A nanobody against a Dialister heavy-metal-associated domain

A glycine, with no side chain to shield its backbone, sits in one of the helices of this site, among small alanines and charged lysines and glutamates. The target is a heavy-metal-associated domain-containing protein from Dialister, and the binder is a nanobody. All structures here are computed, and every statement about binding is a prediction drawn from them, with nothing measured.

Target sequence: MDYQRVSIKGMGCENCEKKIRAAFEALPGVKEVTASHETGVAEVFLEAGVPEKTEGMYEKALSGIEGYEVTGVEE

Starting nanobody: QLQLVESGGGLVQAGGSMRLSCAASGSISDALFGWHRQAPGKQRELVAAIFQDILMYWDSVKGRFTISRDNTKNTVYLQMNSLKVEDTAVYYCARRRRIGGERYWYWGQGTQVTVSS

Computed backbone of the complex, before any changes:
């Protein structure tokens, strides 16, 4: 199953997790999102055949909400 | 079947205001809704979204557009203020749906917004 791990600065609570999941779920080709404020990492699961997303794409998604910054993406 | 019907579009002068409505045939509770727009020659882009109490805004619409909903009327709104010529586009209401483990946007037919200088 293909997914990317996205590191995020500013995710400090469960409400932050909800906001980040909603922002990433709005991206095309996203099947499911998990987010943990304890690790600061979101896991973004992609639909089959969807290319991996860039750090810039994730940063643009988070620009729809305030207070969060992508600090890294692991493939 | 789910239906999304946009209304409220039309011609408006720059600096003006307009409110779009998206009437859904079923419950909109706990659904992620987005307003997308497609200007001539450009790709369709998400400009505002709402999920529960979370409001999201992208690009130059921040501070000018407000997304809202009325769950009792199954309607999502986009209030557009301080309109600019570059806001001219077909505006689509869309719901994020999951069928068979796959997520996708389910689209309305769109409503034309034209901002004249």
């Amino acid at each position: 199953m293909d997914y990317q791990r996205v590191s995020i600065k500013g995710m400090g609570c469960e409400n932050c997790e909800k906001k980040i999941r909603a922002a990433f779920e709005a991206l095309p080709g996203v099947k499911e999102v998990t987010a943990s404020h304890e690790t600061g990492v979101a896991e973004v699961f992609l639909e089959a055949g969807v290319p991996e997303k860039t750090e810039g794409m994730y940063e643009k998604a988070l620009s729809g909400i305030e207070g969060y910054e992508v600090t890294g993406v692991e493939e | 079947q789910l239906q999304l019907v946009e209304s409220g579009g039309g011609l408006v002068q720059a600096g003006g205001s307009m409110r779009l409505s998206c009437a859904a045939s079923g419950s909109i509770s706990d659904a992620l809704f987005g307003w997308h727009r497609q200007a001539p020659g450009k790709q369709r882009e998400l400009v505002a979204a709402i999920f529960q109490d979370i409001l999201m805004y992208w690009d130059s619409v921040k501070g000018r557009f407000t997304i809202s909903r009325d769950n009792t009327k199954n309607t999502v709104y986009l209030q557009m203020n301080s309109l600019k010529v570059e806001d001219t586009a077909v505006y689509y209401c869309a719901r994020r749906r999951r069928i068979g483990g796959e997520r996708y946007w389910y689209w309305g037919q769109g409503t034309q917004v034209t901002v004249s200088s």

Residues are numbered sequentially along each chain, without an antibody numbering scheme. Each design is built on the best one so far, the incumbent, and compared with it.

The model suggests that W58D leaves affinity lower than before. In the starting nanobody, Trp58 of CDR2 lies against the target's Lys60 and Gly64 and hydrogen-bonds to the backbone of Lys60 and Ala61. The variant cannot be placed reliably, but a short, charged aspartate is unlikely to cover the same surface. Trp58 stays.

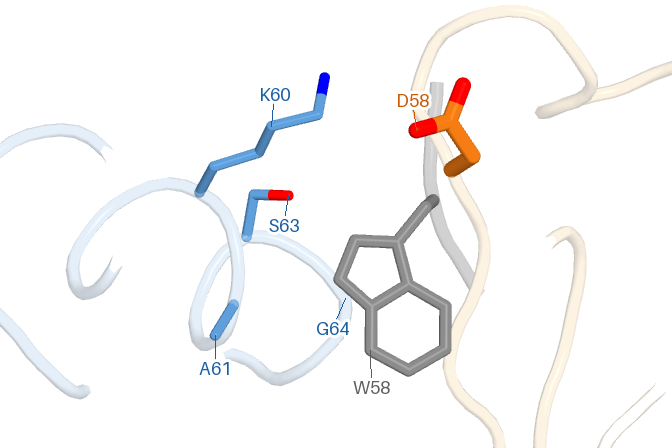
W58D, with the old side chain gray, the new one orange, and target Lys60, Ala61, Ser63 and Gly64 blue. These views use one predicted model apiece and draw its polar contacts as dashes; only those that persist from model to model count as bonds in the text.

With F51K, predicted binding improves. Phe51 in CDR2 rests on the target's Ala22, whereas lysine forms a salt bridge with Glu25, one helical turn along. Binder Ile54 also gains contact with Ala22, while binder Gln52 loses its hydrogen bond to target Lys18. The charge pairing probably outweighs that loss, and this design becomes the incumbent.

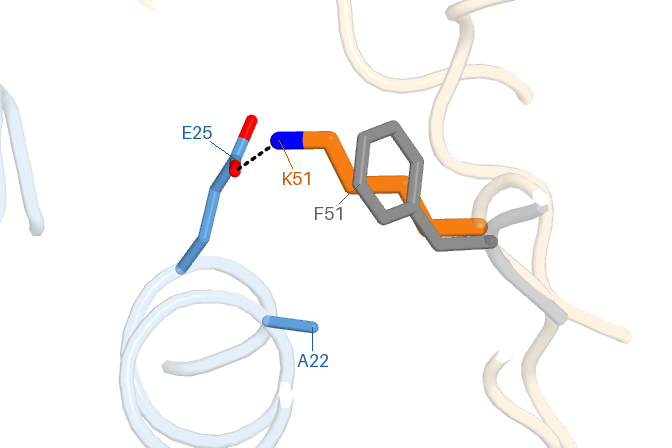
F51K beside target Ala22 and Glu25.

The Y57W swap is predicted to compromise affinity. Tyr57 in CDR2 meets the target's Gly64 through a hydrogen bond between the two backbones, and tryptophan keeps it. The contacts therefore do not explain the decline. Tyrosine is retained.

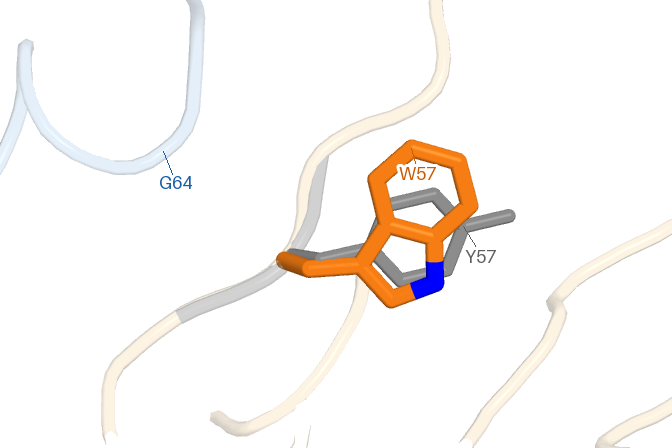
Y57W beside target Gly64.

With K51S+M56I applied, binding is expected to be greatly reduced. These CDR2 swaps remove both the lysine that pairs with target Glu25 and a methionine that nestles among target Ala22, Ala23, Gly64 and Ile65. No dependable pose emerges, and the blame cannot be divided between the two. Neither is kept.

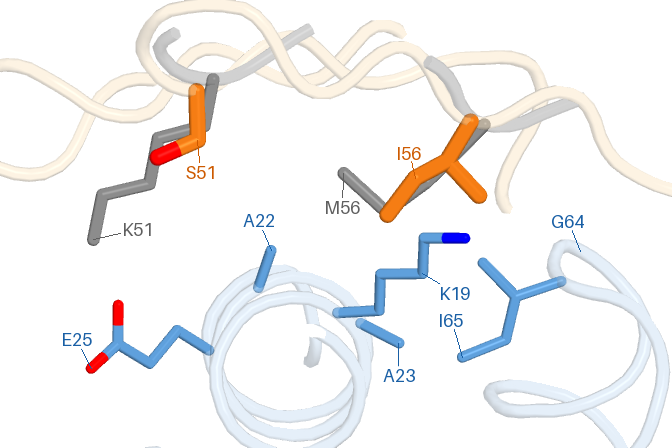
K51S+M56I with target Lys19, Ala22, Ala23, Glu25, Gly64 and Ile65.

M56G is worth a look, because it severely impairs modelled binding. The binder's Met56 spans a nonpolar patch, from the alanines of one target helix to Gly64 and Ile65 at the end of the other. Glycine would presumably leave that space empty and loosen CDR2, though the variant's pose is uncertain. Met56 stays.

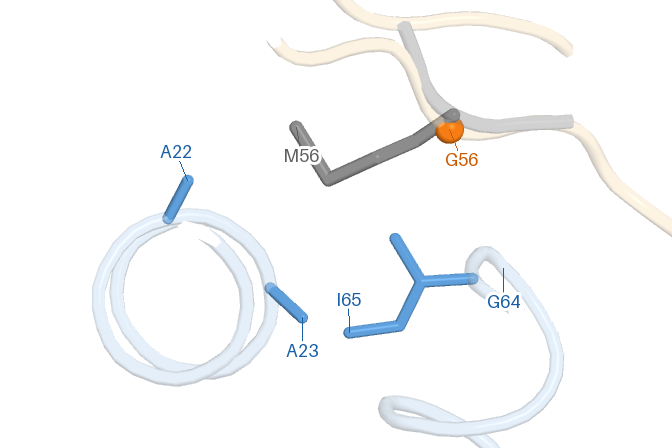
M56G laid onto the earlier design's pose, with target Ala22, Ala23, Gly64 and Ile65.

Per the model, binding after G101R moves neither up nor down to speak of. Gly101 in CDR3 only grazes the target's Lys31 and Glu47, and arginine merely brushes Lys31. Binder Arg96 picks up a hydrogen bond to the backbone of target Val30, to no evident benefit, so the incumbent stands.

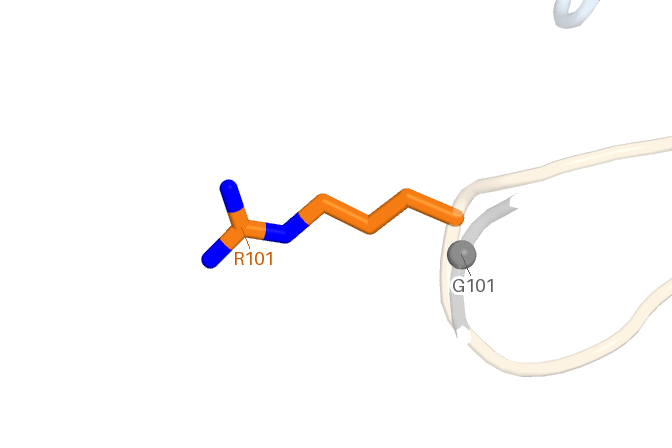
G101R, with no target residue near enough to be drawn.

The model suggests that M56F leaves affinity far lower than before. Phenylalanine is hydrophobic too, but its rigid ring may not fit where the binder's flexible methionine lies between the target's alanines and Gly64. There is no trustworthy pose to confirm this, and the swap is dropped.

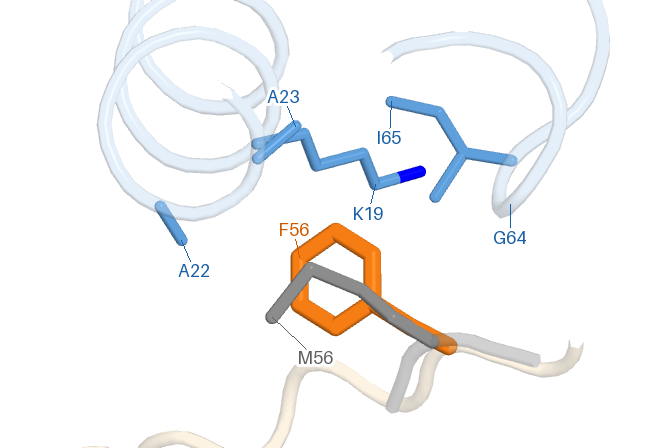
M56F among target Lys19, Ala22, Ala23, Gly64 and Ile65.

As for A31S+R103E, predicted binding improves greatly. Position 31 in CDR1 makes no stable target contact before or after. Arg103 in CDR3 has salt bridges to target Glu25 and Glu32 and hydrogen bonds to Lys31 and Glu47, and glutamate gives these up to sit near the like charge of Glu47. Binder Arg98 also loses its bridge to Glu32. In return, binder Arg96 settles against target Glu25 and gains hydrogen bonds to the backbone of Val30 and Lys31, while releasing Leu27. That rearrangement may help, but the contacts do not readily explain so large a gain, and neither swap can take sole credit. Both enter the incumbent.

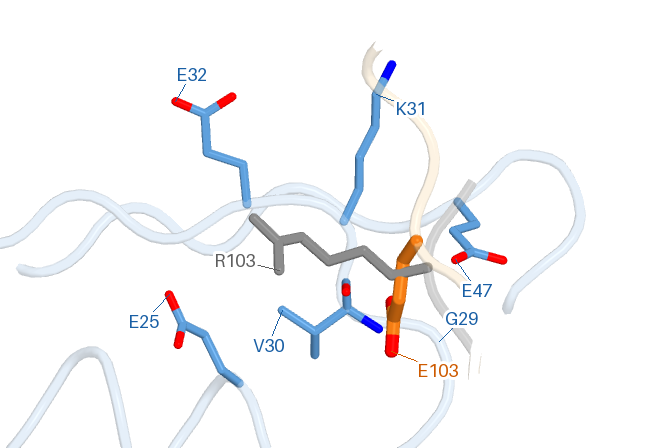
R103E with target Glu25, Lys31, Glu32 and Glu47.

The W105M swap sharply compromises computed affinity. Trp105 in CDR3 covers the target's Ala26, and with methionine the complex has no well-defined pose. A broad ring probably caps this small helix residue better than a thin chain can. Trp105 remains.

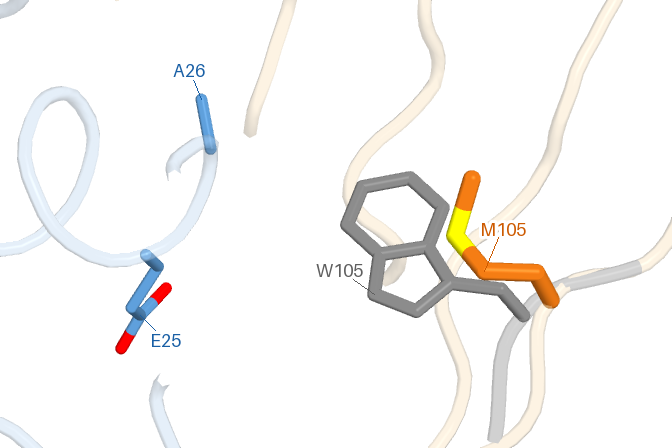
W105M beside target Glu25 and Ala26.

With E103H applied, binding is expected to be enhanced. The swap takes a negative charge in CDR3 away from target Glu47, and the histidine lies against target Lys31 and hydrogen-bonds to its backbone. Binder Arg98 also recovers its salt bridge with target Glu32. Relief of repulsion and the added contacts plausibly both contribute, and His103 is carried forward.

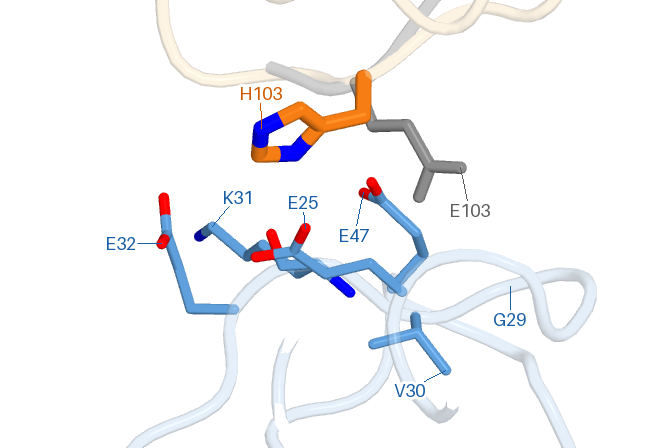
E103H with target Glu25, Lys31, Glu32 and Glu47.

W58H, in the model, badly impairs binding. Histidine is aromatic and can donate a hydrogen bond, but the variant finds no convincing pose. As with aspartate, the likely trouble is that it is too small to replace the binder's Trp58 across target Lys60, Ala61 and Gly64. The incumbent holds.

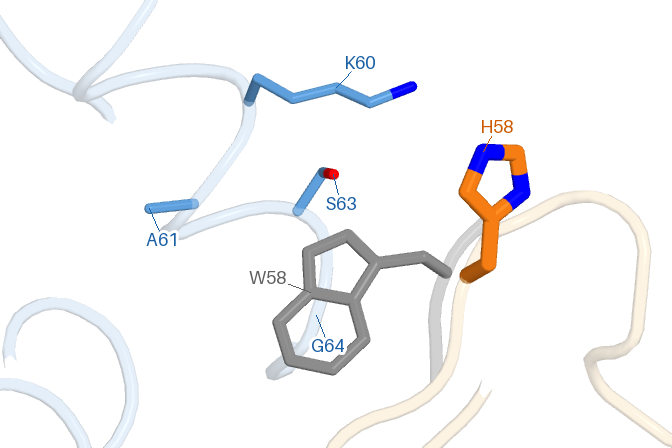
W58H laid onto the earlier design's pose, with target Lys60, Ala61, Ser63 and Gly64.

Per the model, binding after M56V moves steeply downward. Valine keeps contact with target Ala23 but no longer reaches Ala22, Gly64 or Ile65. Binder Trp58 loses its hydrogen bonds and its hold on Gly64, meeting target Leu27 and Met57 instead, and binder Leu46 now touches target Ala26. The short, branched side chain seems to let the interface slip, and it is not kept.

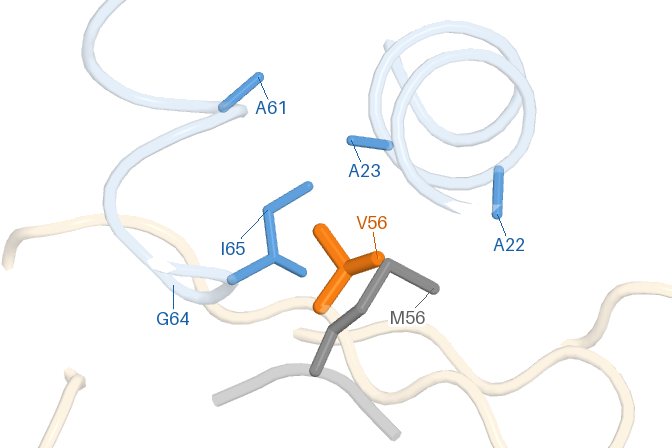
M56V with target Ala22, Ala23, Ala61, Gly64 and Ile65.

The model suggests that R96H leaves affinity much lower. Arg96 in CDR3 lies along target Glu25 and hydrogen-bonds to the backbone of Val30 and Lys31. Histidine engages Glu25 and Lys31 but misses Val30, and binder Arg98 loses its bridge to target Glu32. Extra packing by the binder's Trp58 and Trp105 does not compensate. Arginine's reach and multiple donors probably suit this stretch of backbone, and it stays.

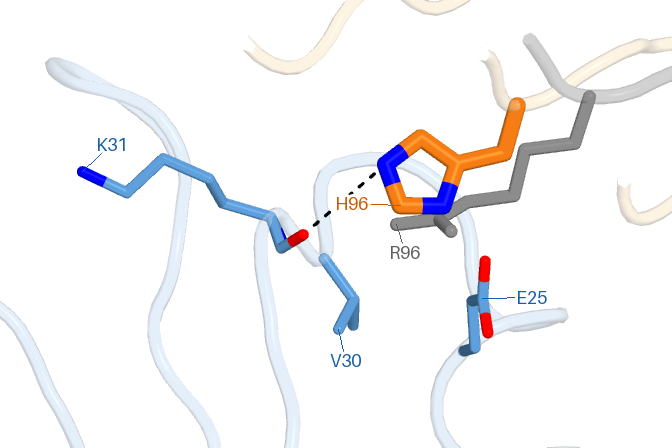
R96H beside target Glu25, Val30 and Lys31.

In the case of M56V+H103Y, predicted binding suffers heavily. Valine again holds only target Ala23, and binder Trp58 again trades its hydrogen bonds and Gly64 contact for target Leu27. Tyrosine scarcely reaches target Lys31, while the binder's His36 and Leu46 meet target Pro28 and Ala26. Since M56V alone does great harm, tyrosine's share is unknown. Both are set aside.

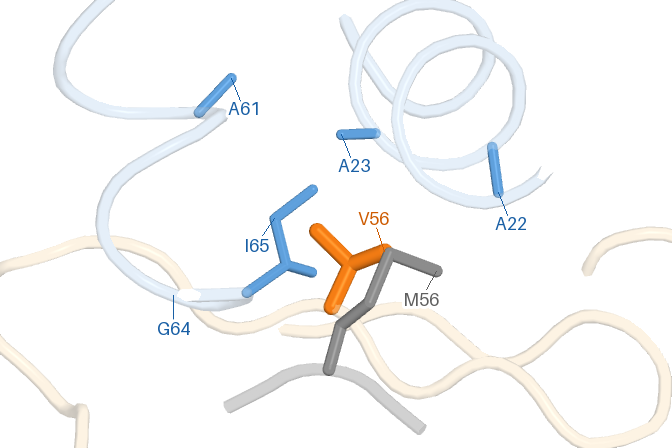
The M56V swap with target Ala22, Ala23, Ala61, Gly64 and Ile65.

The R98K swap is predicted to spare affinity. Arg98 in CDR3 forms a salt bridge with target Glu32, which lysine hardly touches. That particular bridge apparently adds little, at least while the positive charge remains. The incumbent keeps arginine.

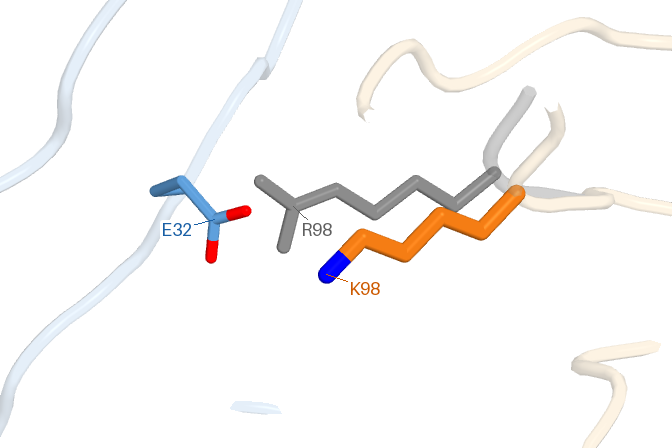
R98K beside target Glu32.

With H103W applied, modelled binding is reduced. Tryptophan preserves histidine's packing against target Lys31 and the hydrogen bond to its backbone, so the local contacts offer no explanation. Leu32 in CDR1 does lose touch with target Ala22, which may mean the larger ring nudges the nanobody. His103 stays.

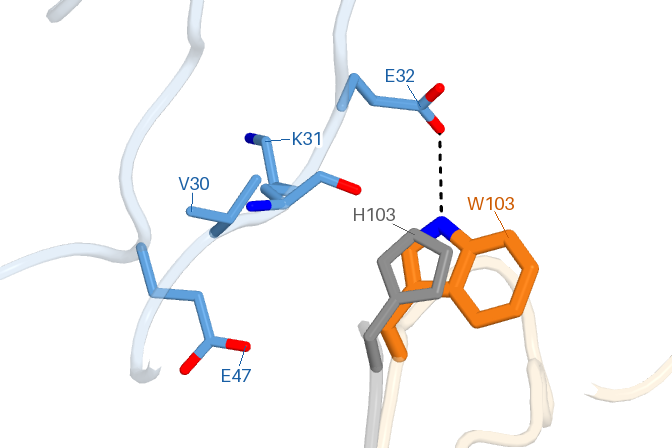
H103W with target Val30, Lys31, Glu32 and Glu47.

H103K strongly impairs predicted binding. Lysine gives up histidine's hold on target Lys31 for a salt bridge with Glu25. Meanwhile binder Arg96 comes off Glu25 and binder Leu32 comes off target Ala22. The lysine may be competing for a glutamate that is already well served, and the swap is dropped.

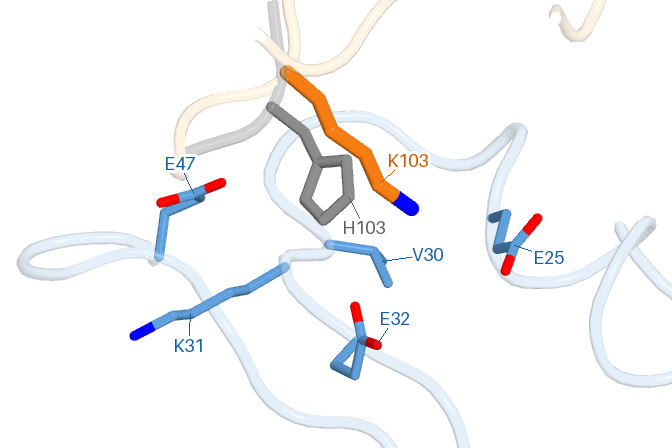
H103K with target Glu25, Val30, Lys31, Glu32 and Glu47.

Per the model, binding after E102K stays about level with the incumbent. Neither residue at this CDR3 position makes a lasting target contact, which probably explains why even a charge reversal is tolerated. Glu102 is retained.

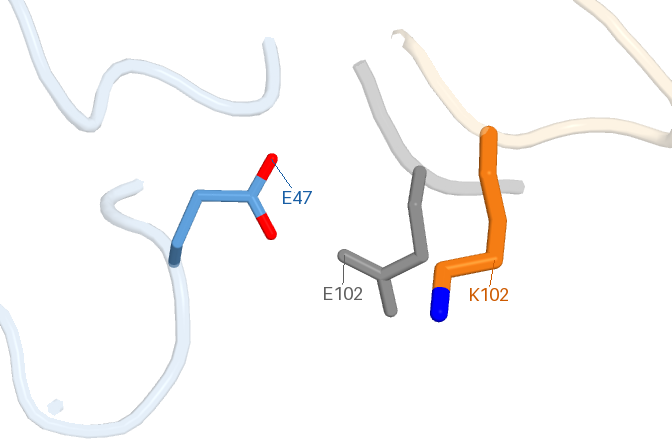
E102K with target Glu47.

The best design overall carries A31S+F51K+R103H. It has a confidently modelled interface and is predicted to bind far better than the start.

Final nanobody: QLQLVESGGGLVQAGGSMRLSCAASGSISDSLFGWHRQAPGKQRELVAAIKQDILMYWDSVKGRFTISRDNTKNTVYLQMNSLKVEDTAVYYCARRRRIGGEHYWYWGQGTQVTVSS

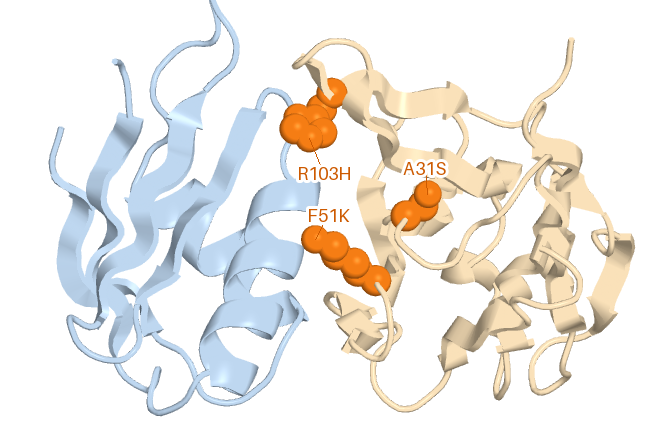
The final complex, with the target pale blue, the binder pale orange, and side chains that differ from the start as orange spheres.

The predictions favor a binder that covers the target's small helix residues closely and hydrogen-bonds to its exposed backbone. In CDR2, that means a long, unbranched Met56 across target Ala22, Ala23, Gly64 and Ile65, a full-sized Trp58 against target Lys60 and Gly64, and Lys51 paired with target Glu25, with tyrosine preferred to tryptophan at 57. In CDR3, it means Arg96 reaching the backbone of target Val30 and Lys31, a compact His103 against Lys31, and Trp105 over target Ala26.

Binder positions 98, 101 and 102 tolerate the swaps tried without predicted gain. The predictions argue against shrinking the binder's Trp58, Arg96 or Trp105, against a tiny, branched or aromatic residue at 56, and against glutamate, lysine or tryptophan in place of His103. A salt bridge to target Glu25 comes with a predicted gain from binder position 51 and a heavy loss from 103, so a charge pair seems to pay only where it leaves the surrounding packing intact.